Q: A tryptophan sits at the end of a helix, flanked by glycines, in a putative PIN family toxin from an Armatimonadota bacterium. That protein is the target, and the binder is an antibody Fv.

Target: MPQRVVFDSNVIISAIGWGGKPRQCLSLAQDGKVHGLTCSAILDEVHQKLIQKLRFSTDRAQRYIEALREFLEVISTTGEVKGVCKDPKDEAVLECAVLGKASYLVTGDRDHLLPIREFRGILIVSPAEFLRILESDST

Starting design: VH: QVQLVQSGAEVKKPGSSVKVSCKASGYTDTGNYINWVRQAPGQGLEWMGEIFIDFGFPYYNEKFKAKATITADKSTSTAYMELSSLRSEDTAVYYCARYNGENFTVLDYWGQGTTVTVSS VL: DIQMTQSPSSLSASVGDRVTITCRASQDKDVIVNWYQQKPGKAPKLLIYYTDQLKSGVPSRFSGSGSGTDFTFTISSLQPEDIATYFCQQGADDPYTFGGGTKVEIK

Predicted starting complex, target first:
């Protein structure tokens, strides 16, 4: 069974704009080597960041969101994960992982998400950590 | 040193199609995007669209969406553009180009161009 | 779409002259403009980006300015190697349209 994984918005935007380890992580989902999960809160933030940080037009950003939906499963969130984080966006990401039954949440957020390390059986890891985990599992 | 190397010149008859390639090589810190720009004889430049090679995400100028199909092969870092139902007004030089760093509108690296001539 | 009206379409000037090329955007959508030089048989070459930023390695005689819908490209002292066609390009909204070009020649 492929690992079930949520990528936070900053991992996705980094994969699209700059590449590196975030790109390698997202490519695993595109290639079907992991089962990628997302939600509207993450995709909305990616859409805004494509416009604000990469200066995409609204239509250009929307095309990339549509492309992400081709290989990421969109989880409907209900707001049941509350009071865990100060930032509602971080709570939506954690809820996506919980409702999507993720094994991993991949994030570069060293200030808020990474320090949690584990939430309800979900391991919260950096892109580098995630790639290292998968290398040890596959060869 | 970023380099973009395009396929050679093509002479085609009306109604046929042509596929132009653009192979990217050299080091870059940015995502692997290829843009296509056309220049008809004696005319200006027209942005046709882009593709993010790594994921195969094309995005088109609406003017060219029915004429051009942009694809990629990430294993060879090569982008392709196929022009269909060729007409004499499709005669042009077709350039591929890359963005400069974080500037996703600024085309800093250009291929040498591919001349496509459509004549009966 | 934002149209870019570039003028003049051609000009002749003497070595050492100040050369000015303008582009006008059809809409004010926080337009930024890039400027390219193209020599015959060659691909375009970026000179100025974000309206007024000189690309590294480009001679300081080239400059750009403007805001709103009106943008200007200047060669402060024309050199023989500056014979080329120059294009503006708006980078604010896709499709990223180019001006019609200005052919610069030496008298």
């Amino acid at each position: 069974m492929p690992q079930r994984v949520v990528f936070d918005s900053n991992v996705i935007i980094s994969a699209i704009g700059w590449g590196g380890k975030p790109r390698q992580c997202l490519s695993l989902a595109q290639d079907g080597k992991v089962h990628g999960l997302t939600c509207s809160a993450i995709l909305d933030e990616v859409h805004q960041k494509l416009i604000q940080k990469l200066r995409f037009s609204t239509d250009r950003a929307q095309r990339y969101i549509e492309a992400l939906r081709e290989f990421l499963e969109v989880i409907s969130t209900t707001g049941e994960v509350k009071g865990v984080c100060k930032d509602p966006k971080d709570e939506a990401v954690l809820e996506c992982a919980v409702l999507g039954k993720a094994s991993y949440l991949v994030t570069g957020d060293r200030d808020h998400l990474l320090p949690i390390r584990e939430f309800r059986g979900i391991l919260i890891v950096s892109p580098a950590e995630f790639l290292r985990i998968l290398e040890s599992d596959s060869t | 040193q970023v380099q973009l190397v395009q396929s050679g010149a093509e002479v085609k008859k009306p109604g046929s199609s042509v596929k132009v390639s653009c192979k990217a090589s050299g080091y870059t810190d940015t995502g692997n995007y290829i843009n296509w720009v056309r220049q008809a004889p004696g005319q200006g430049l027209e942005w046709m669209g882009e593709i993010f090679i790594d994921f195969g995400f094309p995005y088109y100028n609406e003017k060219f969406k029915a004429k051009a199909t942009i694809t990629a092969d990430k294993s060879t870092s090569t982008a392709y553009m196929e022009l269909s139902s060729l007409r004499s007004e499709d005669t042009a030089v077709y350039y591929c180009a890359r963005y400069n760093g974080e500037n996703f509108t600024v085309l800093d690296y250009w291929g040498q161009g591919t001349t496509v001539t459509v004549s009966s | 779409d934002i149209q870019m009206t570039q003028s003049p379409s051609s000009l002749s000037a003497s070595v050492g002259d100040r050369v000015t090329i303008t582009c006008r955007a059809s809409q004010d959508k926080d337009v930024i403009v890039n400027w390219y030089q193209q020599k015959p048989g060659k691909a375009p070459k970026l000179l100025i980006y974000y309206t007024d930023q000189l690309k590294s390695g480009v001679p300081s005689r080239f400059s750009g300015s403007g805001s709103g819908t009106d943008f200007t490209f200047t060669i402060s002292s024309l050199q023989p190697e500056d014979i080329a066609t120059y294009f503006c390009q708006q980078g604010a909204d896709d499709p990223y349209t180019f001006g019609g070009g200005t052919k610069v020649e030496i008298k």

How should I read what follows?

A: The structures and outcomes are all computed, so any effect on binding is a prediction and not a measurement. Binder residues are marked VH or VL and numbered sequentially along each chain; unmarked residues are the target's.

Q: The first trial changes VL Tyr96 to Asp, in CDR-L3. What happens?

A: It scores far below the starting design. The tyrosine hydrogen-bonds to Arg60, while the variant has no reliable predicted placement. Aspartate suits arginine in charge, but may be too short to replace that bond.

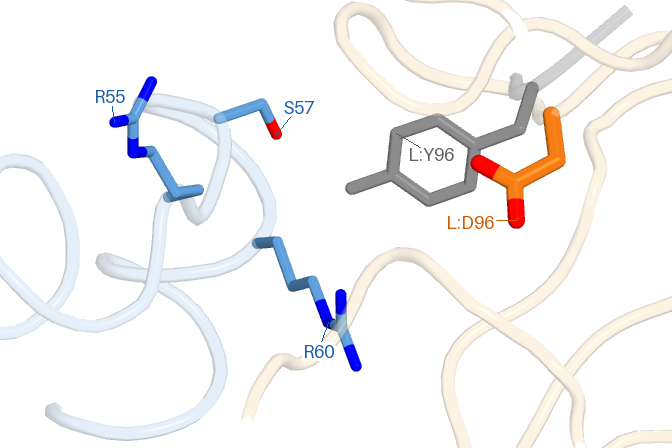
VL Tyr96 to Asp near Arg60, with the old side chain gray, the new one orange and target residues blue. Throughout, dashed lines are the polar contacts of just the one model drawn; only those that persist from model to model count as bonds in the text.

Q: And VH Tyr59 to Leu, in CDR-H2?

A: This scores below the starting design, which remains the current lead. Tyrosine lies against Asp59, Arg60 and Arg63. Leucine keeps the arginines but loses Asp59, probably for lack of reach.

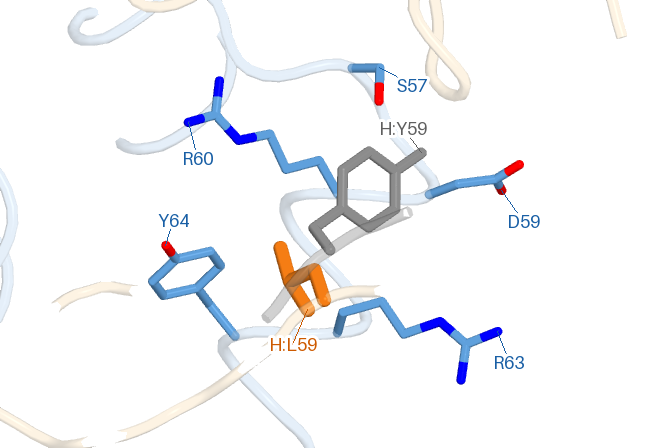
VH Tyr59 to Leu beside Asp59, Arg60 and Arg63.

Q: What about VH Phe104 to Tyr, in CDR-H3?

A: The variant scores far below the current lead. Phenylalanine rests against Gly17, Leu54 and Phe56, and its backbone bonds to Arg60. With tyrosine, the docking becomes uncertain. This largely nonpolar spot may offer a hydroxyl neither room nor a partner.

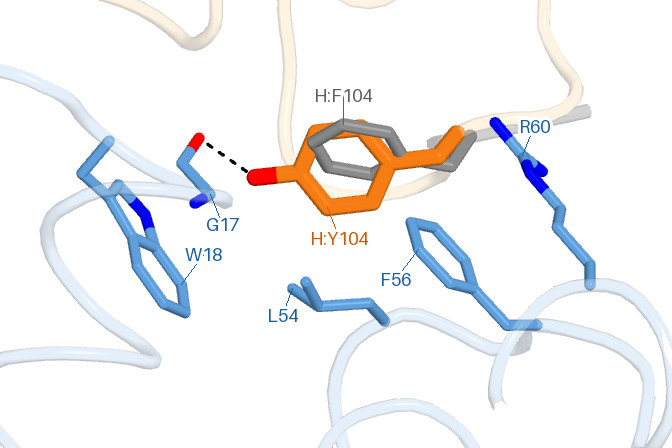
VH Phe104 to Tyr among Gly17, Leu54 and Phe56.

Q: How does VH Phe52 to Leu fare, in CDR-H2?

A: It scores far above the starting design and becomes the current lead. Phenylalanine touches Ile16 and Tyr64, leucine only Ile16. Around it, however, VH Phe55 gains Ala15, VH Phe57 gains Leu68, and VH Tyr59 forms a hydrogen bond to Asp59. The smaller hydrophobic side chain plausibly lets the whole loop settle closer.

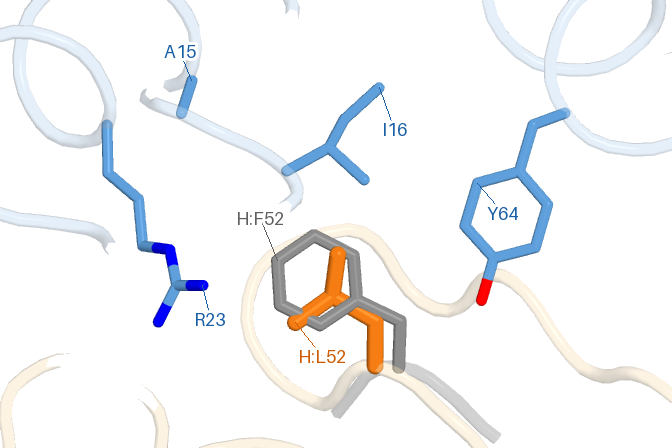
VH Phe52 to Leu near Ile16 and Tyr64.

Q: What does VH Tyr59 to Met do?

A: It scores far below the current lead. Methionine still meets Arg60 and Arg63, but both the packing and the hydrogen bond with Asp59 disappear, and VH Phe57 loses Leu68. A flexible chain seems a poor substitute for a ring tipped with a hydroxyl.

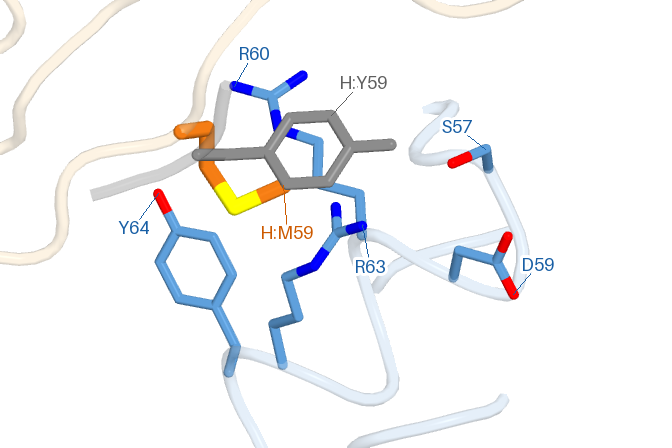
VH Tyr59 to Met beside Asp59, Arg60 and Arg63.

Q: And VH Phe57 to Asp, in the same loop?

A: That scores far below the current lead. The ring covers a hydrophobic patch formed by Tyr64, Ala67, Leu68 and Phe71. With aspartate, no dependable complex emerges, likely because a small charged group cannot cover that surface and is costly to bury.

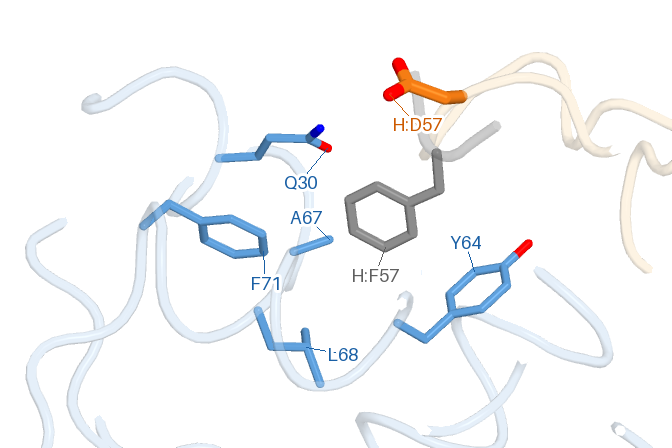
VH Phe57 to Asp facing Tyr64, Ala67, Leu68 and Phe71.

Q: In CDR-H1, what comes of VH Asp29 to Phe?

A: The design scores far below the current lead. Aspartate only grazes Trp18, Gly19 and Arg23, yet the phenylalanine variant cannot be placed with confidence. Such light contacts do not explain the drop, though the loop's shape or the charge near Arg23 may matter.

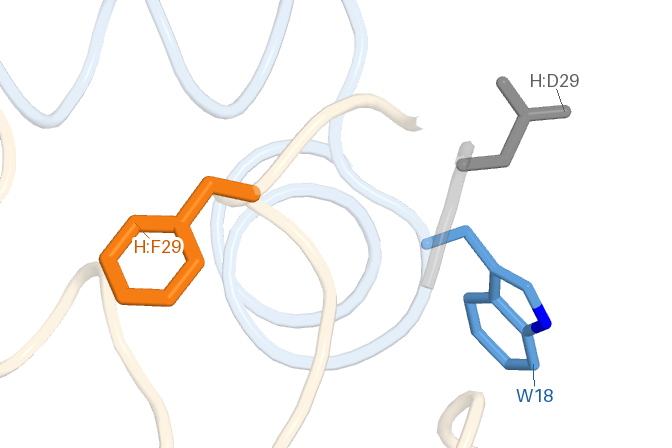
VH Asp29 to Phe near Trp18, with the variant laid onto the earlier design's pose.

Q: What about VH Tyr33 to Asn?

A: It scores far below the current lead. Tyrosine hydrogen-bonds to the backbone of Ile16 and nestles against Ile16 and Tyr64. Asparagine, polar but much shorter, holds no lasting contact. VH Asn32 now meets Arg23 and VL Tyr50 meets Arg55, which apparently does not compensate.

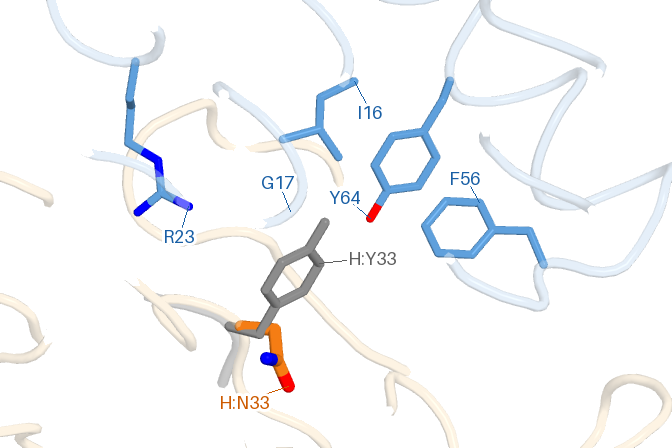
VH Tyr33 to Asn near Ile16 and Tyr64.

Q: And VH Gly31 to Ala?

A: This one scores above the current lead and is carried forward. The glycine, bonded to Gly17 in the starting design, has no stable contact by this stage. Alanine makes that backbone-to-backbone hydrogen bond and leans on Gly17 and Trp18, while VH Leu52 picks up Tyr64. The methyl group may both fill a small gap and steady the loop.

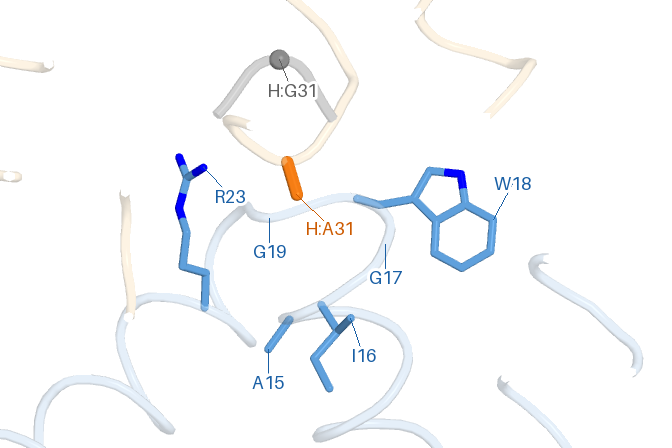
VH Gly31 to Ala beside Gly17 and Trp18, with the old binder laid onto the new pose.

Q: How does VH Thr105 to His do, in CDR-H3?

A: It scores above the current lead and takes its place. Threonine has no consistent hold on the target. Histidine hydrogen-bonds to the backbone of Leu54 and Arg55 and lies against Arg55 and Phe56, so a longer, polar ring seems to suit this exposed backbone. Elsewhere, VH Asp29 bonds to the Gly20 backbone, VH Tyr33 reaches Phe56, and the VH Gly101 backbone bonds to Trp18.

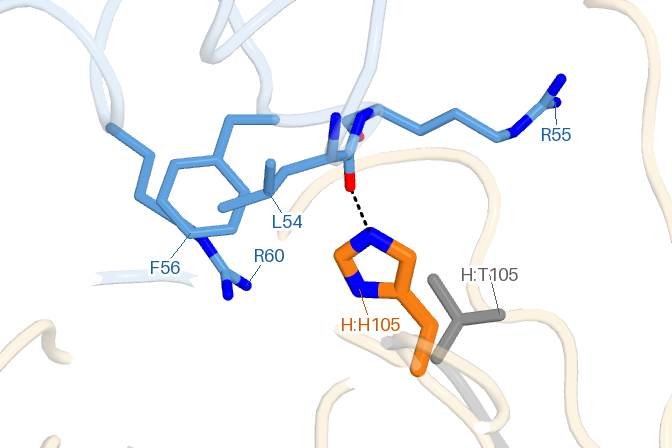
VH Thr105 to His beside Leu54, Arg55 and Phe56.

Q: Next door, what about VH Phe104 to Pro?

A: It scores about level with the current lead and is not kept. Phenylalanine now touches Gly17, Trp18 and Leu54, and proline retains only Leu54. VH Gly101 loses its bond to Trp18, while VH Glu50 gains packing against Arg60. Set beside the earlier tyrosine, this suggests the position tolerates a smaller nonpolar residue more readily than a longer, polar one.

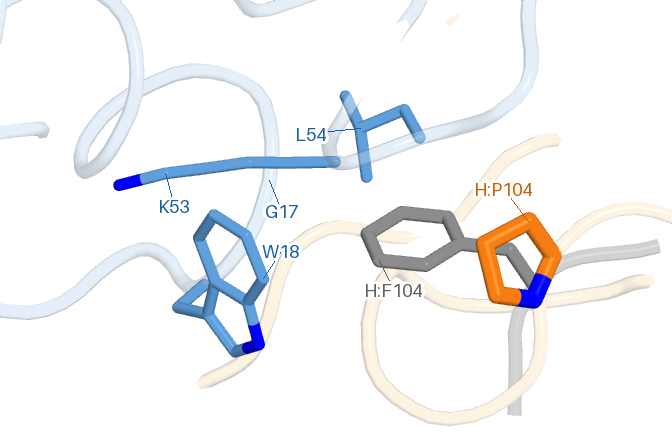
VH Phe104 to Pro near Gly17, Trp18 and Leu54.

Q: And VH Glu50 to Tyr, in CDR-H2?

A: The variant scores far below the current lead. Glutamate forms a salt bridge with Arg60. Tyrosine touches and hydrogen-bonds to both Arg60 and Tyr64, but carries no charge. CDR-H1 gains backbone bonds, yet VH Ala31 loses packing with Gly17, VH Tyr33 with Phe56, and VH Tyr59 with Asp59. The missing charge and added bulk probably outweigh the new contacts.

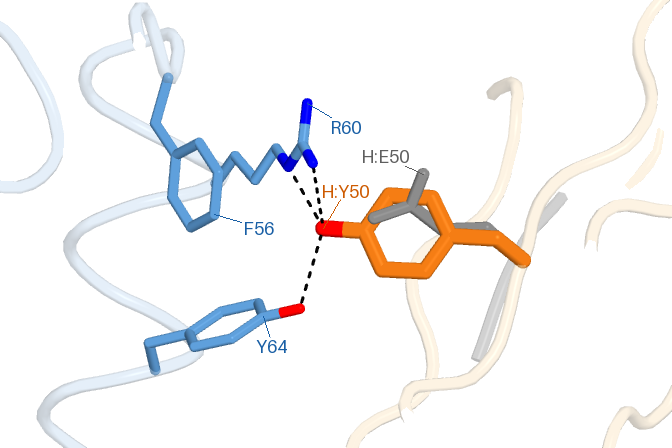
VH Glu50 to Tyr beside Arg60 and Tyr64.

Q: What happens with VH Tyr59 to His?

A: It scores below the current lead. Histidine keeps Arg60 but gives up Arg63 and Asp59, including the hydrogen bond. VH Tyr33 also loses Tyr64, VH Phe104 loses Trp18, and VH His105 loses its bond to Leu54. Leucine, methionine and histidine all miss Asp59, which points to the value of tyrosine's reach and hydroxyl.

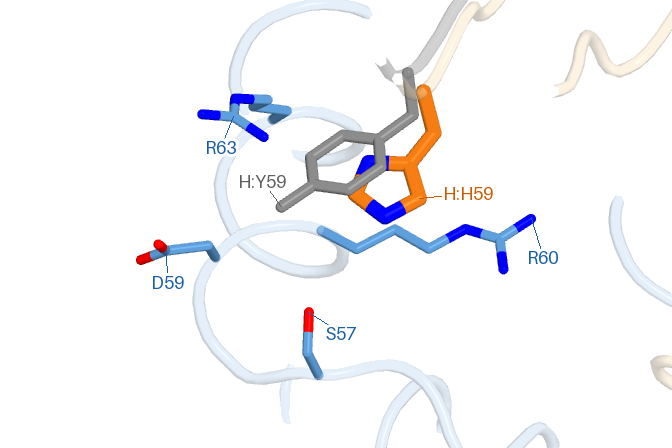
VH Tyr59 to His beside Asp59, Arg60 and Arg63.

Q: And VH Thr30 to Ala, in CDR-H1?

A: It scores roughly even with the current lead, which stays. Threonine hydrogen-bonds to the Trp18 backbone, whereas alanine just brushes Trp18 and Gly19. VH Ala31 loses packing with Gly17, and VH Asp29 now bonds to Gly20 through its backbone instead of its side chain. The threonine's bond appears dispensable.

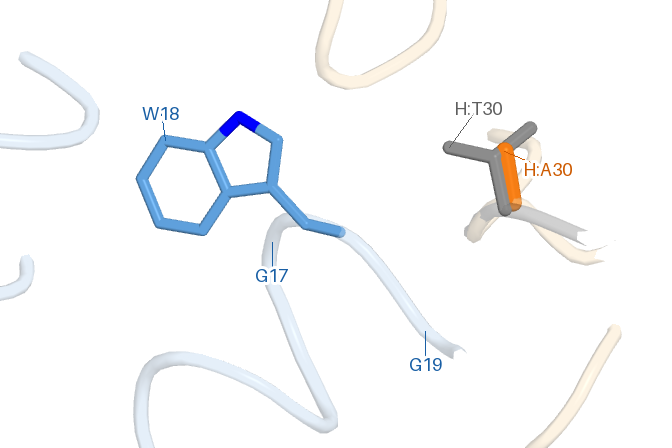
VH Thr30 to Ala near Trp18 and Gly19.

Q: What about VH Leu52 to Lys?

A: It scores far below the current lead. Leucine sits against Ile16 and Tyr64, and with lysine the prediction finds no trustworthy arrangement. A positive charge is probably unwelcome on this hydrophobic surface, especially with Arg23 nearby.

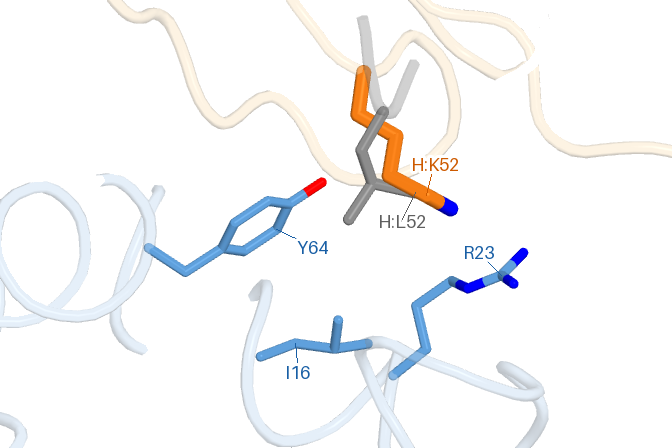
VH Leu52 to Lys near Ile16, Arg23 and Tyr64.

Q: Which design is best overall?

A: The one carrying VH Phe52 to Leu, VH Gly31 to Ala and VH Thr105 to His. It scores far above the starting design, and its interface is predicted with confidence.

Final design: VH: QVQLVQSGAEVKKPGSSVKVSCKASGYTDTANYINWVRQAPGQGLEWMGEILIDFGFPYYNEKFKAKATITADKSTSTAYMELSSLRSEDTAVYYCARYNGENFHVLDYWGQGTTVTVSS VL: DIQMTQSPSSLSASVGDRVTITCRASQDKDVIVNWYQQKPGKAPKLLIYYTDQLKSGVPSRFSGSGSGTDFTFTISSLQPEDIATYFCQQGADDPYTFGGGTKVEIK

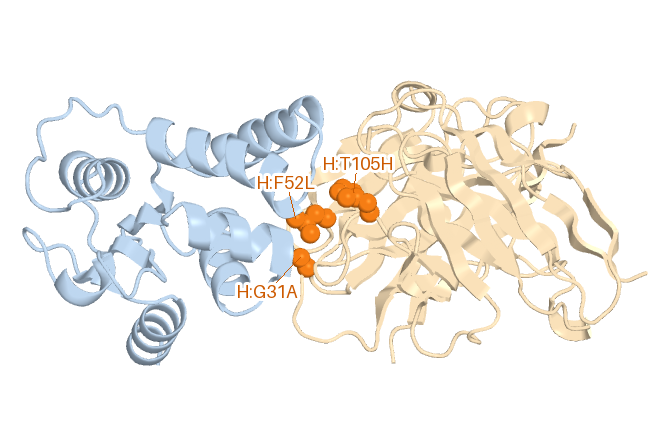
The whole final complex, with the target pale blue, the binder pale orange and side chains that differ from the start as orange spheres.

Q: So what does this target want from a binder?

A: The predictions favor hydrophobic cover for Ile16, Tyr64, Leu68 and Phe71, with leucine at VH 52, phenylalanine at VH 57, and tyrosine at VH 33 also bonding to the Ile16 backbone. Around Arg60 they favor acidic and hydroxyl partners, notably VH Glu50 and VL Tyr96, with VH Tyr59 extending to Asp59. Alanine at VH 31 suits Gly17 and Trp18, and histidine at VH 105 suits the backbone of Leu54 and Arg55.

VH 30 accepts alanine and VH 104 accepts proline with little predicted change. The predictions argue against charge at VH 52 or VH 57, shortening the tyrosines at VH 33, VH 59 and VL 96, and placing a large ring at VH 29 or VH 50 or a hydroxyl on VH Phe104.